# Mutational analysis of a nanobody designed against a RelE/ParE family toxin

The target was a type II toxin-antitoxin system RelE/ParE family toxin from Gordonia malaquae.

Target sequence: MDPGDWQIVLSDEVDRWWGTLSPADTDRARVAINRLRTLGPRLRMPHSRQLSHSLWELRFRCDNAHQRINYTIDADRRIVTLTRFRKQRNNERNEVRRAQGALTRFQEGEHR

Starting nanobody, numbered sequentially along the chain: EVQLVESGGGLVQAGGSLRLSCVASGITGSISFMAWYRQPPGNERDWVATIGRYGTKYADSVKGRFTVSRDNAKNTLYLQMNSLEPEDTATYYCWDIINNIWGQGTLVTVSS

The predicted pose of the binder on its target:
């Protein structure tokens, strides 16, 4: 393993979604995750967008849709995924709010 | 550093059984998606099985004979192989799909 790589941790939601993918779509999702693993915080548009200080959005096409995986960057070169959604015309604001809620719960769990 | 180490390979007679282990070390948190692959002598790696937190999938050639499981407390992945056939002879690898980490492999030889 390359010691410069970032470790990716899937949330239950992202893990469950990943398990629904066909082999071909798994390959597409893996390519997107590989970019994130190798570049970490350096990953930029069109593949990633920073939404706030501690919240990012991974962007890729998979399963005939534009997918979004929200994530945070944690200590020890660890990237923690939070939520996943399919981009639709009017759902981005609600999904960003949901991802922020998941981030807050993750941060609260770190104290326990 | 994250490492995967397979063990449990060896020589077994056709019709016999064998259980392989894959121990993950250096991982913070839980293992997400893991897979077993095998490489028959002189051939490419073939997919055997995949396990996520919420389900498993198997190649048609091993369904009903092989069972994958995990022990999250030990960060260990298992492959139970029953009714082994000579064509199951291969080096068996575990793979962390998300973090793109391969073990070094364990050799299984099935004699007739």
């Amino acid at each position: 393993m390359d010691p410069g790589d970032w470790q990716i941790v899937l949330s239950d939601e992202v893990d469950r979604w990943w398990g629904t993918l066909s082999p071909a779509d798994t390959d597409r999702a893996r390519v997107a995750i590989n970019r994130l693993r190798t570049l970490g915080p350096r990953l930029r548009m069109p593949h990633s967008r920073q939404l706030s200080h501690s919240l990012w959005e991974l962007r890729f096409r998979c399963d005939n849709a534009h997918q979004r995986i929200n994530y945070t960057i944690d200590a020890d070169r660890r990237i923690v995924t939070l939520t996943r959604f399919r981009k639709q015309r009017n759902n981005e604001r609600n999904e960003v709010r949901r991802a922020q809620g998941a981030l807050t719960r993750f941060q609260e769990g770190e104290h326990r | 550093e994250v490492q995967l180490v397979e063990s449990g390979g060896g020589l077994v007679q056709a019709g016999g059984s064998l259980r392989l282990s894959c121990v993950a070390s250096g991982i913070t948190g839980s293992i997400s998606f893991m897979a077993w692959y095998r490489q028959p002598p002189g051939n490419e790696r073939d997919w055997v099985a995949t396990i996520g937190r919420y389900g498993t999938k198997y190649a048609d050639s091993v369904k009903g004979r092989f069972t994958v499981s995990r022990d999250n407390a030990k960060n260990t992945l298992y492959l139970q192989m029953n009714s082994l056939e000579p064509e199951d002879t291969a080096t068996y690898y575990c793979w962390d799909i998300i973090n793109n980490i391969w073990g070094q492999g364990t050799l299984v030889t099935v004699s007739s």

Nothing was measured experimentally: all structures and effects on binding were computational predictions.

## Trial 1. Position 52

Glutamate in place of the binder's Gly52, in CDR2, was predicted to hurt binding and was not kept. The glycine had only grazed target Asp15, and the glutamate found no lasting partner. Binder Arg53 lost its backbone hydrogen bond to Asp15 and came near the like-charged target Arg16, suggesting that the added side chain disturbed the loop.

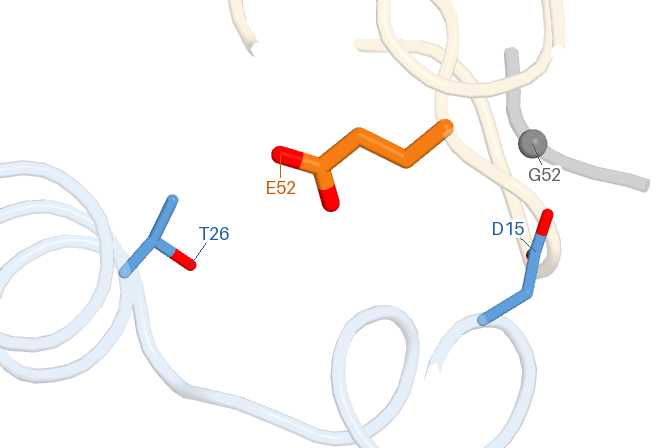
Glutamate in place of Gly52 with target Asp15 and Thr26, showing the old side chain in gray, the new in orange and target residues in blue. Dashes in these pictures mark polar contacts in a single prediction; the discussion ignores those that don't recur across predictions.

## Trial 2. Position 97

With glutamate in place of Ile97, in CDR3, the predicted verdict was a greatly improved binder, which became the baseline. Isoleucine had simply rested against target Arg30. Glutamate preserved that contact, formed a salt bridge with the arginine and hydrogen-bonded to target Trp18. An acidic group probably suited these hydrogen-bond donors better than a hydrocarbon did.

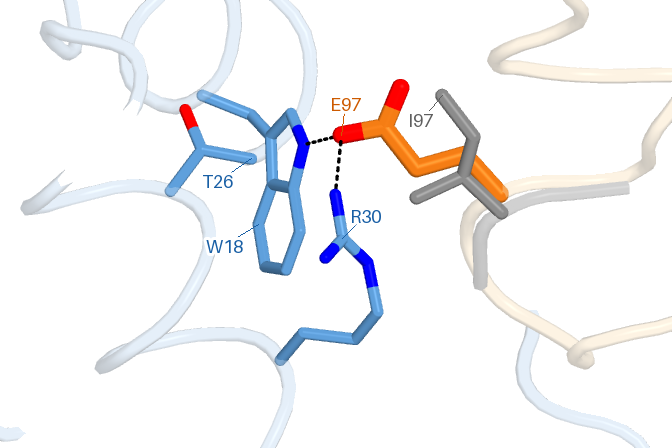
Glutamate in place of Ile97, with target Trp18, Thr26 and Arg30.

## Trial 3. Position 54

Arginine in place of Tyr54, in CDR2, was predicted to be strongly affinity-lowering and was discarded. The tyrosine had lain against target Asp12 and Arg16, hydrogen-bonding to both. Arginine reached instead to target Gly19 and Thr26, while binder Arg53 lost hydrogen bonds to target Leu10 and Asp15. Losing the ring and adding positive charge near Arg16 may both have contributed.

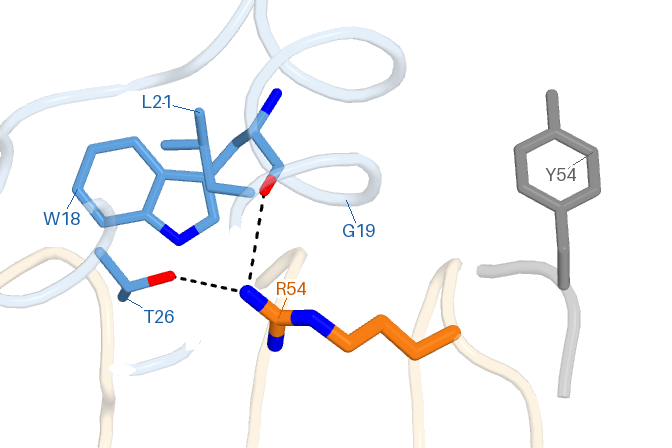
Arginine in place of Tyr54, with the old binder superimposed on the new pose and target Trp18, Gly19, Leu21 and Thr26 drawn.

## Trial 4. Position 99

Tyrosine in place of Asn99, in CDR3, seemed to hurt predicted binding severely and was rejected. The asparagine had nestled against Ile8 in a target strand and hydrogen-bonded to its backbone. The variant could not be placed reliably on the target, so a poor fit of the bulky ring remained only a conjecture.

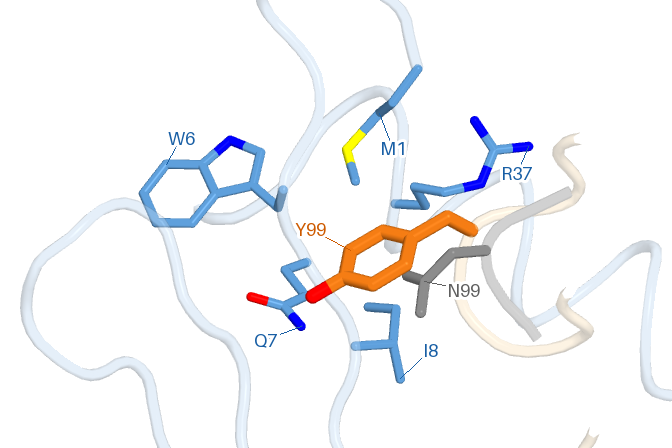
Tyrosine in place of Asn99, superimposed on the earlier pose, with target Met1, Trp6, Gln7, Ile8 and Arg37.

## Trial 5. Position 54

Phenylalanine in place of Tyr54 gave an improved binder in the prediction and was carried forward. The ring still lay against target Asp12 and Arg16, but the hydroxyl's hydrogen bonds were gone. Those bonds appeared dispensable, although the contacts did not explain why removing them helped.

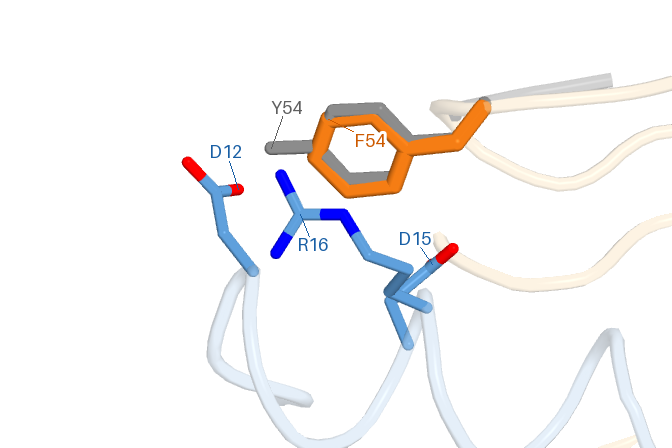
Phenylalanine in place of Tyr54, with target Asp12, Asp15 and Arg16.

## Trial 6. Position 54

Aspartate in place of Phe54 was computed to lower affinity sharply, and phenylalanine stayed. The aspartate formed a salt bridge with target Arg16 but gave up the ring's contact with target Asp12, whose charge it shared. With either charge now disfavored here, this mixed-charge patch seemed better served by a broad, neutral ring.

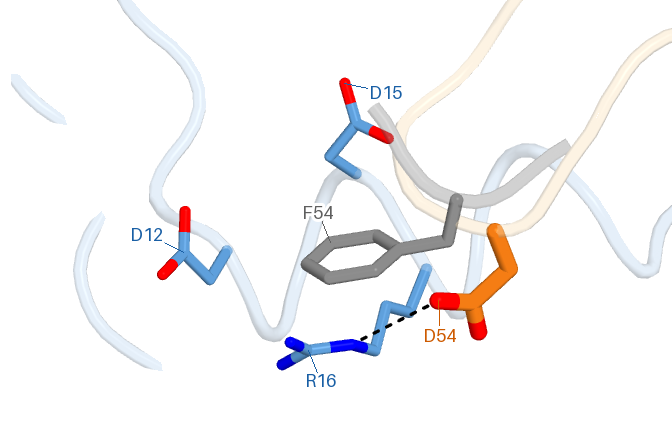
Aspartate in place of Phe54, with target Asp12, Asp15 and Arg16.

## Trial 7. Position 100

Aspartate in place of Asn100, in CDR3, seemed to do little to predicted binding and was not adopted. The asparagine had only brushed target Arg37, whereas the aspartate formed a salt bridge with target Arg30. Binder Glu97 already engaged that arginine, which may have left little for another acid to add.

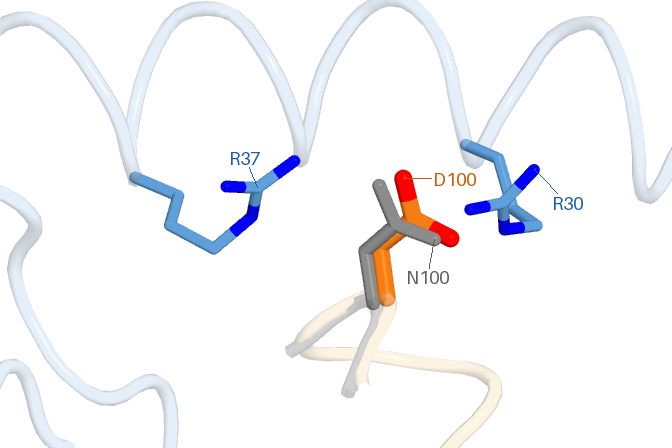
Aspartate in place of Asn100, with target Arg30 and Arg37.

## Trial 8. Position 57

For asparagine in place of Lys57, in CDR2, the computed verdict was an impaired binder, and lysine was retained. The lysine had donated a hydrogen bond to the backbone of target Gly19. Asparagine made no persistent contact, probably because it was too short to span the gap.

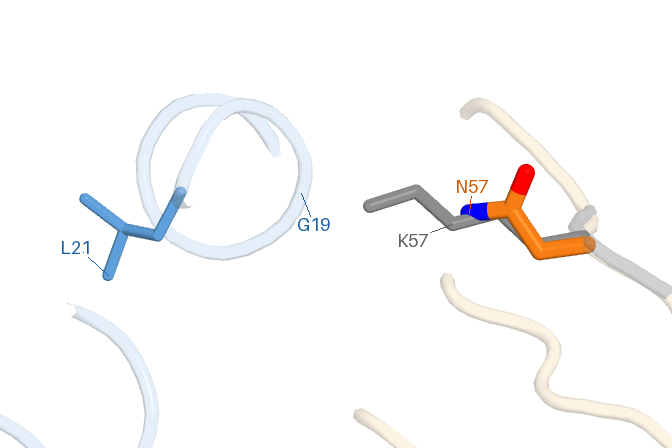
Asparagine in place of Lys57, with target Gly19 and Leu21.

## Trial 9. Positions 31 and 55

Leucine in place of Ile31, in CDR1, together with glutamine in place of Gly55, in CDR2, was predicted to be affinity-enhancing, and both entered the baseline. Position 31 engaged the target neither before nor after. Unlike the glycine, Gln55 reached the target helix, hydrogen-bonding to the Arg16 backbone and lying against Gly19. Binder Phe54 also gained contact with target Asp15. The gain could not be assigned to either mutation alone.

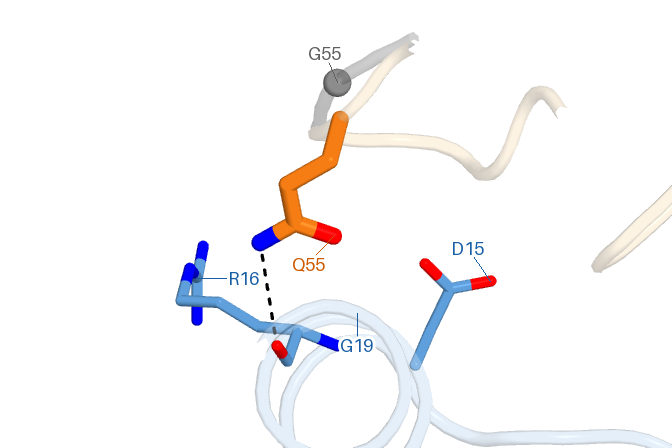
Glutamine in place of Gly55, with target Asp15, Arg16 and Gly19.

## Trial 10. Position 29

Isoleucine in place of Gly29, in CDR1, appeared to help in the model and was kept. The glycine had skimmed target Gln7, and the isoleucine had no consistent partner, but the surrounding contacts shifted. Binder Thr28 lost its hydrogen bonds to target Gln7 and Arg78, while binder Ile27 settled against Gln7. Binder Leu31 met target Val9 and formed a backbone-to-backbone hydrogen bond with target Leu10. The benefit was probably indirect, arising from a reshaped loop.

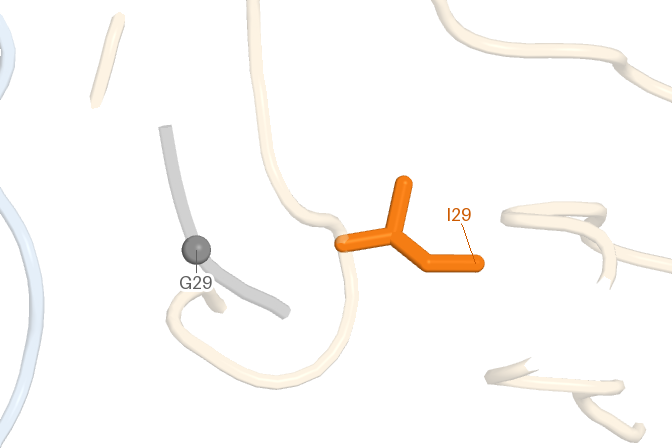
Isoleucine in place of Gly29, with the old binder superimposed on the new pose and no target residue near enough to draw.

## Trial 11. Position 54

Tyrosine in place of Phe54 yielded an equivalent binder by prediction, leaving the baseline unchanged. This reversal restored hydrogen bonds to target Asp12 and Arg16 but lost the contact with target Asp15. Phenylalanine's earlier advantage did not recur in this background, suggesting that the ring mattered more than the presence or absence of the hydroxyl.

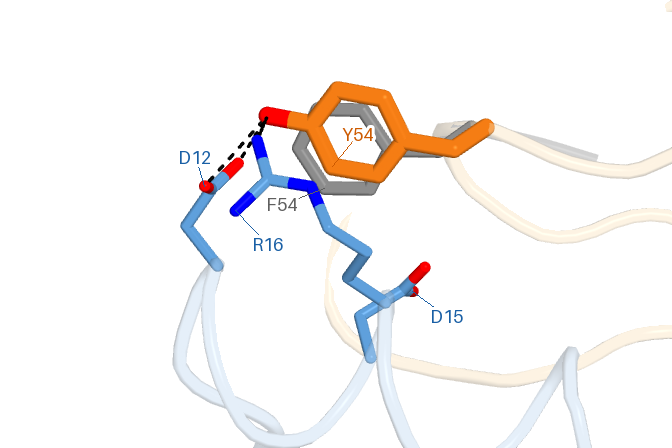
Tyrosine in place of Phe54, with target Asp12, Asp15 and Arg16.

## Trial 12. Positions 57 and 97

Glutamine in place of Lys57, combined with valine in place of Glu97, was predicted to lower affinity greatly, and neither was kept. Lys57 had hydrogen-bonded to the backbones of target Gly19 and Leu21, whereas glutamine reached only Gly19. Val97 made a backbone hydrogen bond to target Arg30 but could not replace the glutamate's bond to target Trp18. The CDR1 contacts gained in trial 10 also disappeared. Either mutation could have contributed, as trials 2 and 8 suggested.

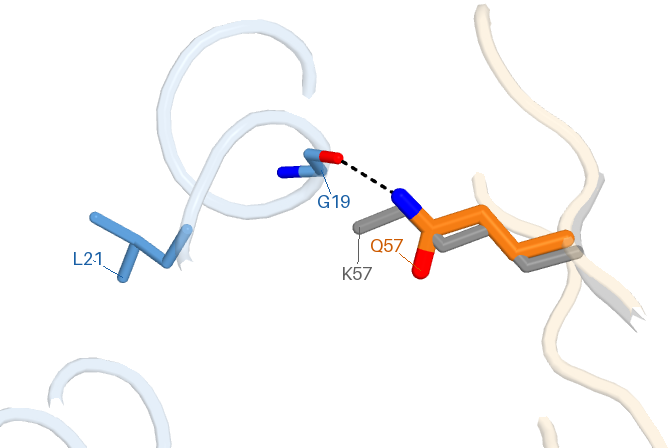
Glutamine in place of Lys57, with target Gly19 and Leu21.

## Trial 13. Positions 33 and 53

Lysine in place of Phe33, in CDR1, with asparagine in place of Arg53, in CDR2, seemed to make no real difference to predicted binding, and the pair was not adopted. Phe33 had covered target Asp15, Trp18 and Gly19. Arg53 had formed salt bridges with target Asp12 and Asp15 and hydrogen bonds to the backbones of target Leu10 and Ser11.

Asn53 kept only uncharged contacts with Asp15, but Lys33 took up a salt bridge to that residue while still touching Trp18. The relocated positive charge may have compensated, though neither mutation was tested alone.

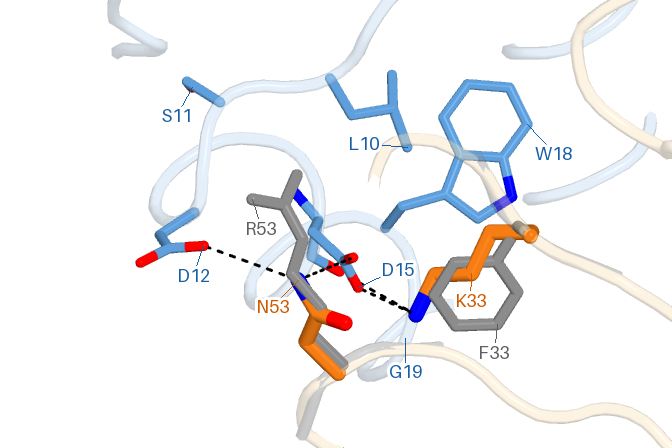
Lysine in place of Phe33 and asparagine in place of Arg53, with target Leu10, Ser11, Asp12, Asp15, Trp18 and Gly19.

## Trial 14. Position 55

With tyrosine in place of Gln55, the predicted verdict was an equivalent binder, and glutamine remained. The hydrogen bond to the target Arg16 backbone gave way to a ring lying across target Arg16, Gly19 and Thr20. Broader surface contact may have offset the lost bond.

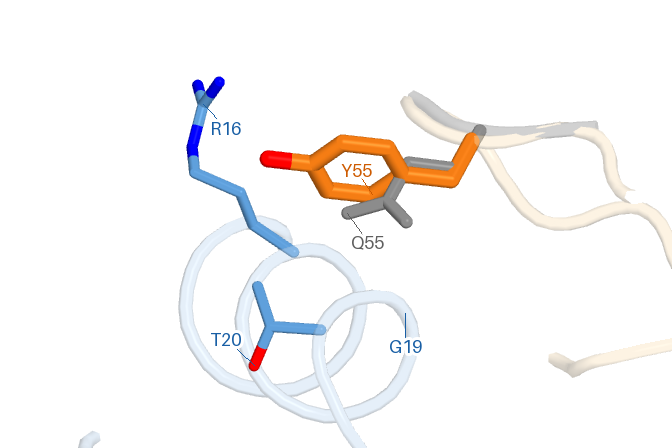
Tyrosine in place of Gln55, with target Arg16, Gly19 and Thr20.

## Trial 15. Position 52

Arginine in place of Gly52 was computed to be strongly affinity-lowering and was rejected. Where glycine had scarcely met target Asp15, arginine formed a salt bridge and a hydrogen bond to its backbone. However, binder Phe33 lost contact with target Gly19, and binder Arg53 and Gln55 lost hydrogen bonds to target Ser11 and Arg16, respectively. As with glutamate, a long side chain here probably disrupted its neighbors.

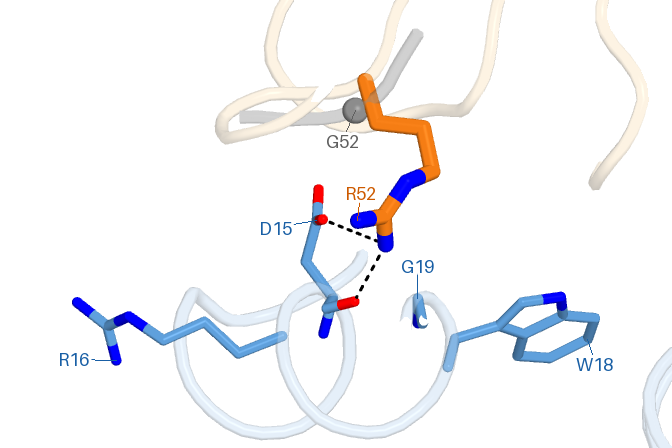
Arginine in place of Gly52, with target Asp15, Arg16, Trp18 and Gly19.

## Trial 16. Position 31

Glutamine in place of Leu31 appeared to leave modelled binding much as it was and was not carried forward. Like leucine, it rested against target Val9 and paired its backbone with that of target Leu10. This position seemed to depend more on main-chain placement than on a hydrophobic side chain.

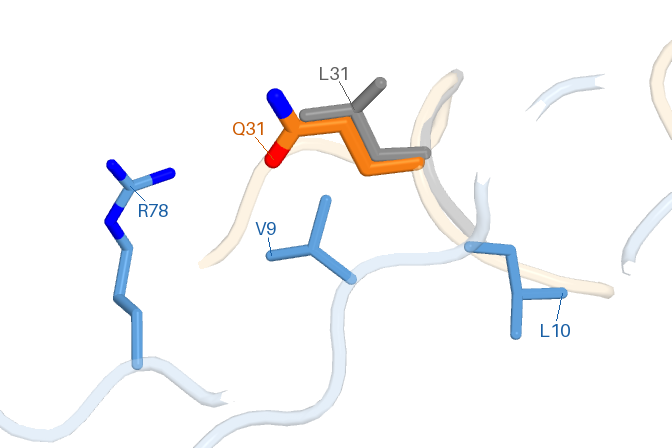
Glutamine in place of Leu31, with target Val9, Leu10 and Arg78.

## Trial 17. Positions 53 and 57

Phenylalanine in place of Arg53, together with histidine in place of Lys57, gave a severely impaired binder in the prediction, and both were discarded. No dependable binding arrangement emerged. Phenylalanine could not reproduce the arginine's salt bridges to target Asp12 and Asp15, and histidine lacked the lysine's reach toward target Gly19 and Leu21. Unlike in trial 13, no replacement positive charge was supplied, but the effects of the mutations could not be separated.

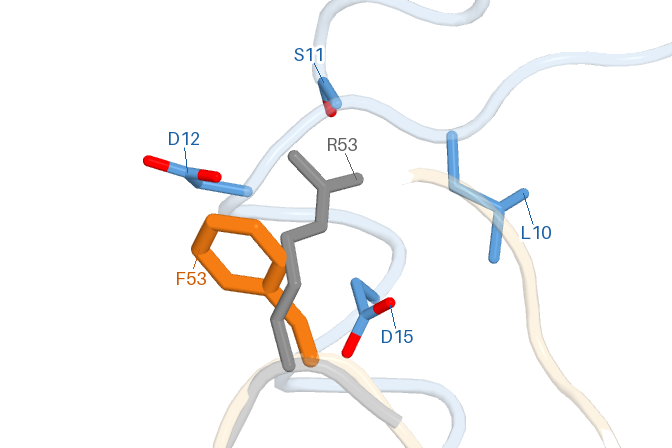
Phenylalanine in place of Arg53, superimposed on the earlier pose, with target Leu10, Ser11, Asp12 and Asp15.

## Trial 18. Position 30

Glycine in place of Ser30, in CDR1, was predicted to be affinity-preserving, and the baseline stood. Neither residue held a contact with the target, consistent with the serine side chain contributing little.

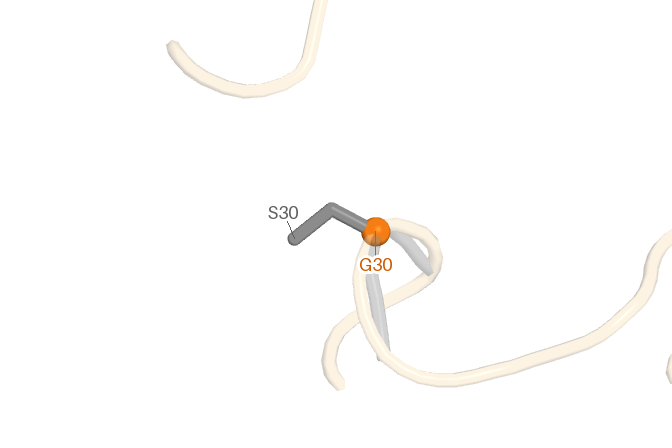
Glycine in place of Ser30, with no target residue near enough to draw.

## Trial 19. Position 55

Threonine in place of Gln55 seemed to have little effect on predicted binding and was not kept. It retained the contact with target Gly19 but lost the hydrogen bond to the target Arg16 backbone. Glutamine, tyrosine and threonine all touched Gly19 and fared alike, suggesting that this hydrogen bond was optional.

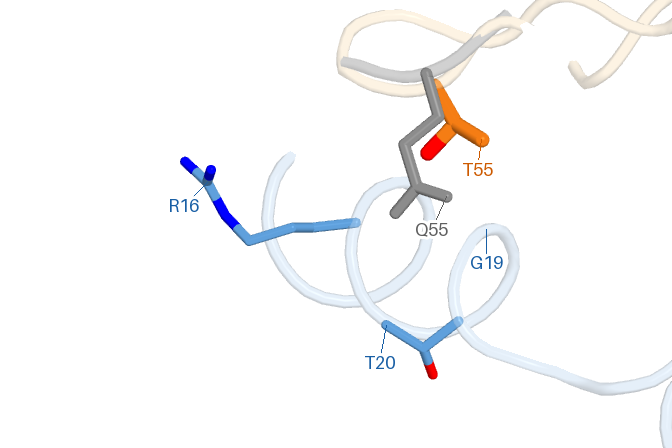
Threonine in place of Gln55, with target Arg16, Gly19 and Thr20.

## The final design and the target's preferences

The best design was the baseline reached in trial 10, carrying Ile29, Leu31, Phe54, Gln55 and Glu97. It was predicted to bind far better than the starting nanobody, and its interface was modelled with confidence.

Final sequence: EVQLVESGGGLVQAGGSLRLSCVASGITISLSFMAWYRQPPGNERDWVATIGRFQTKYADSVKGRFTVSRDNAKNTLYLQMNSLEPEDTATYYCWDEINNIWGQGTLVTVSS

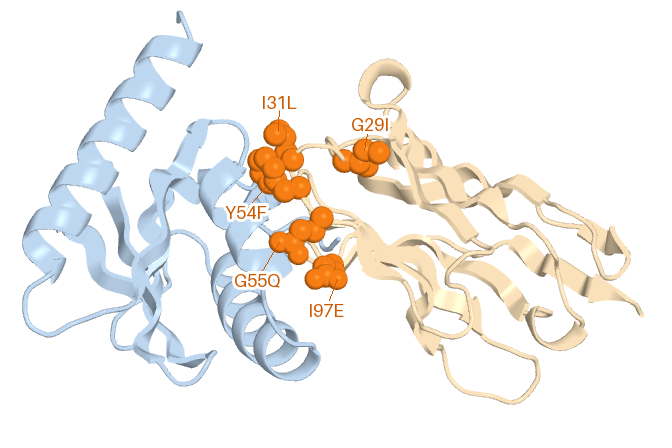
The final complex, with the target in pale blue, the binder in pale orange and side chains that differ from the start as orange spheres.

Along the target helix spanning Asp12 to Gly19, the predictions favored an aromatic ring at binder position 54 and a positive charge facing target Asp15. Binder Arg53 supplied that charge, although the Lys33 and Asn53 pair served comparably. They also favored a long hydrogen-bond donor at position 57, with lysine reaching the target backbone at Gly19 and Leu21. Near target Trp18 and Arg30, they favored glutamate at position 97, the source of the largest gain.

Along the target strand, the predictions favored a compact polar residue, asparagine, at position 99, beside the never-mutated binder Ile98, which contacted target Ile8, Leu10 and Trp18. Isoleucine was preferred to glycine at position 29, apparently for its effect on CDR1. Positions 30, 31, 55 and 100 tolerated the alternatives tried.

The predictions disfavored long charged side chains at position 52, either charge at 54, shortening Lys57 to asparagine, and a bulky ring at 99. New salt bridges brought no predicted benefit where they came at the expense of existing contacts.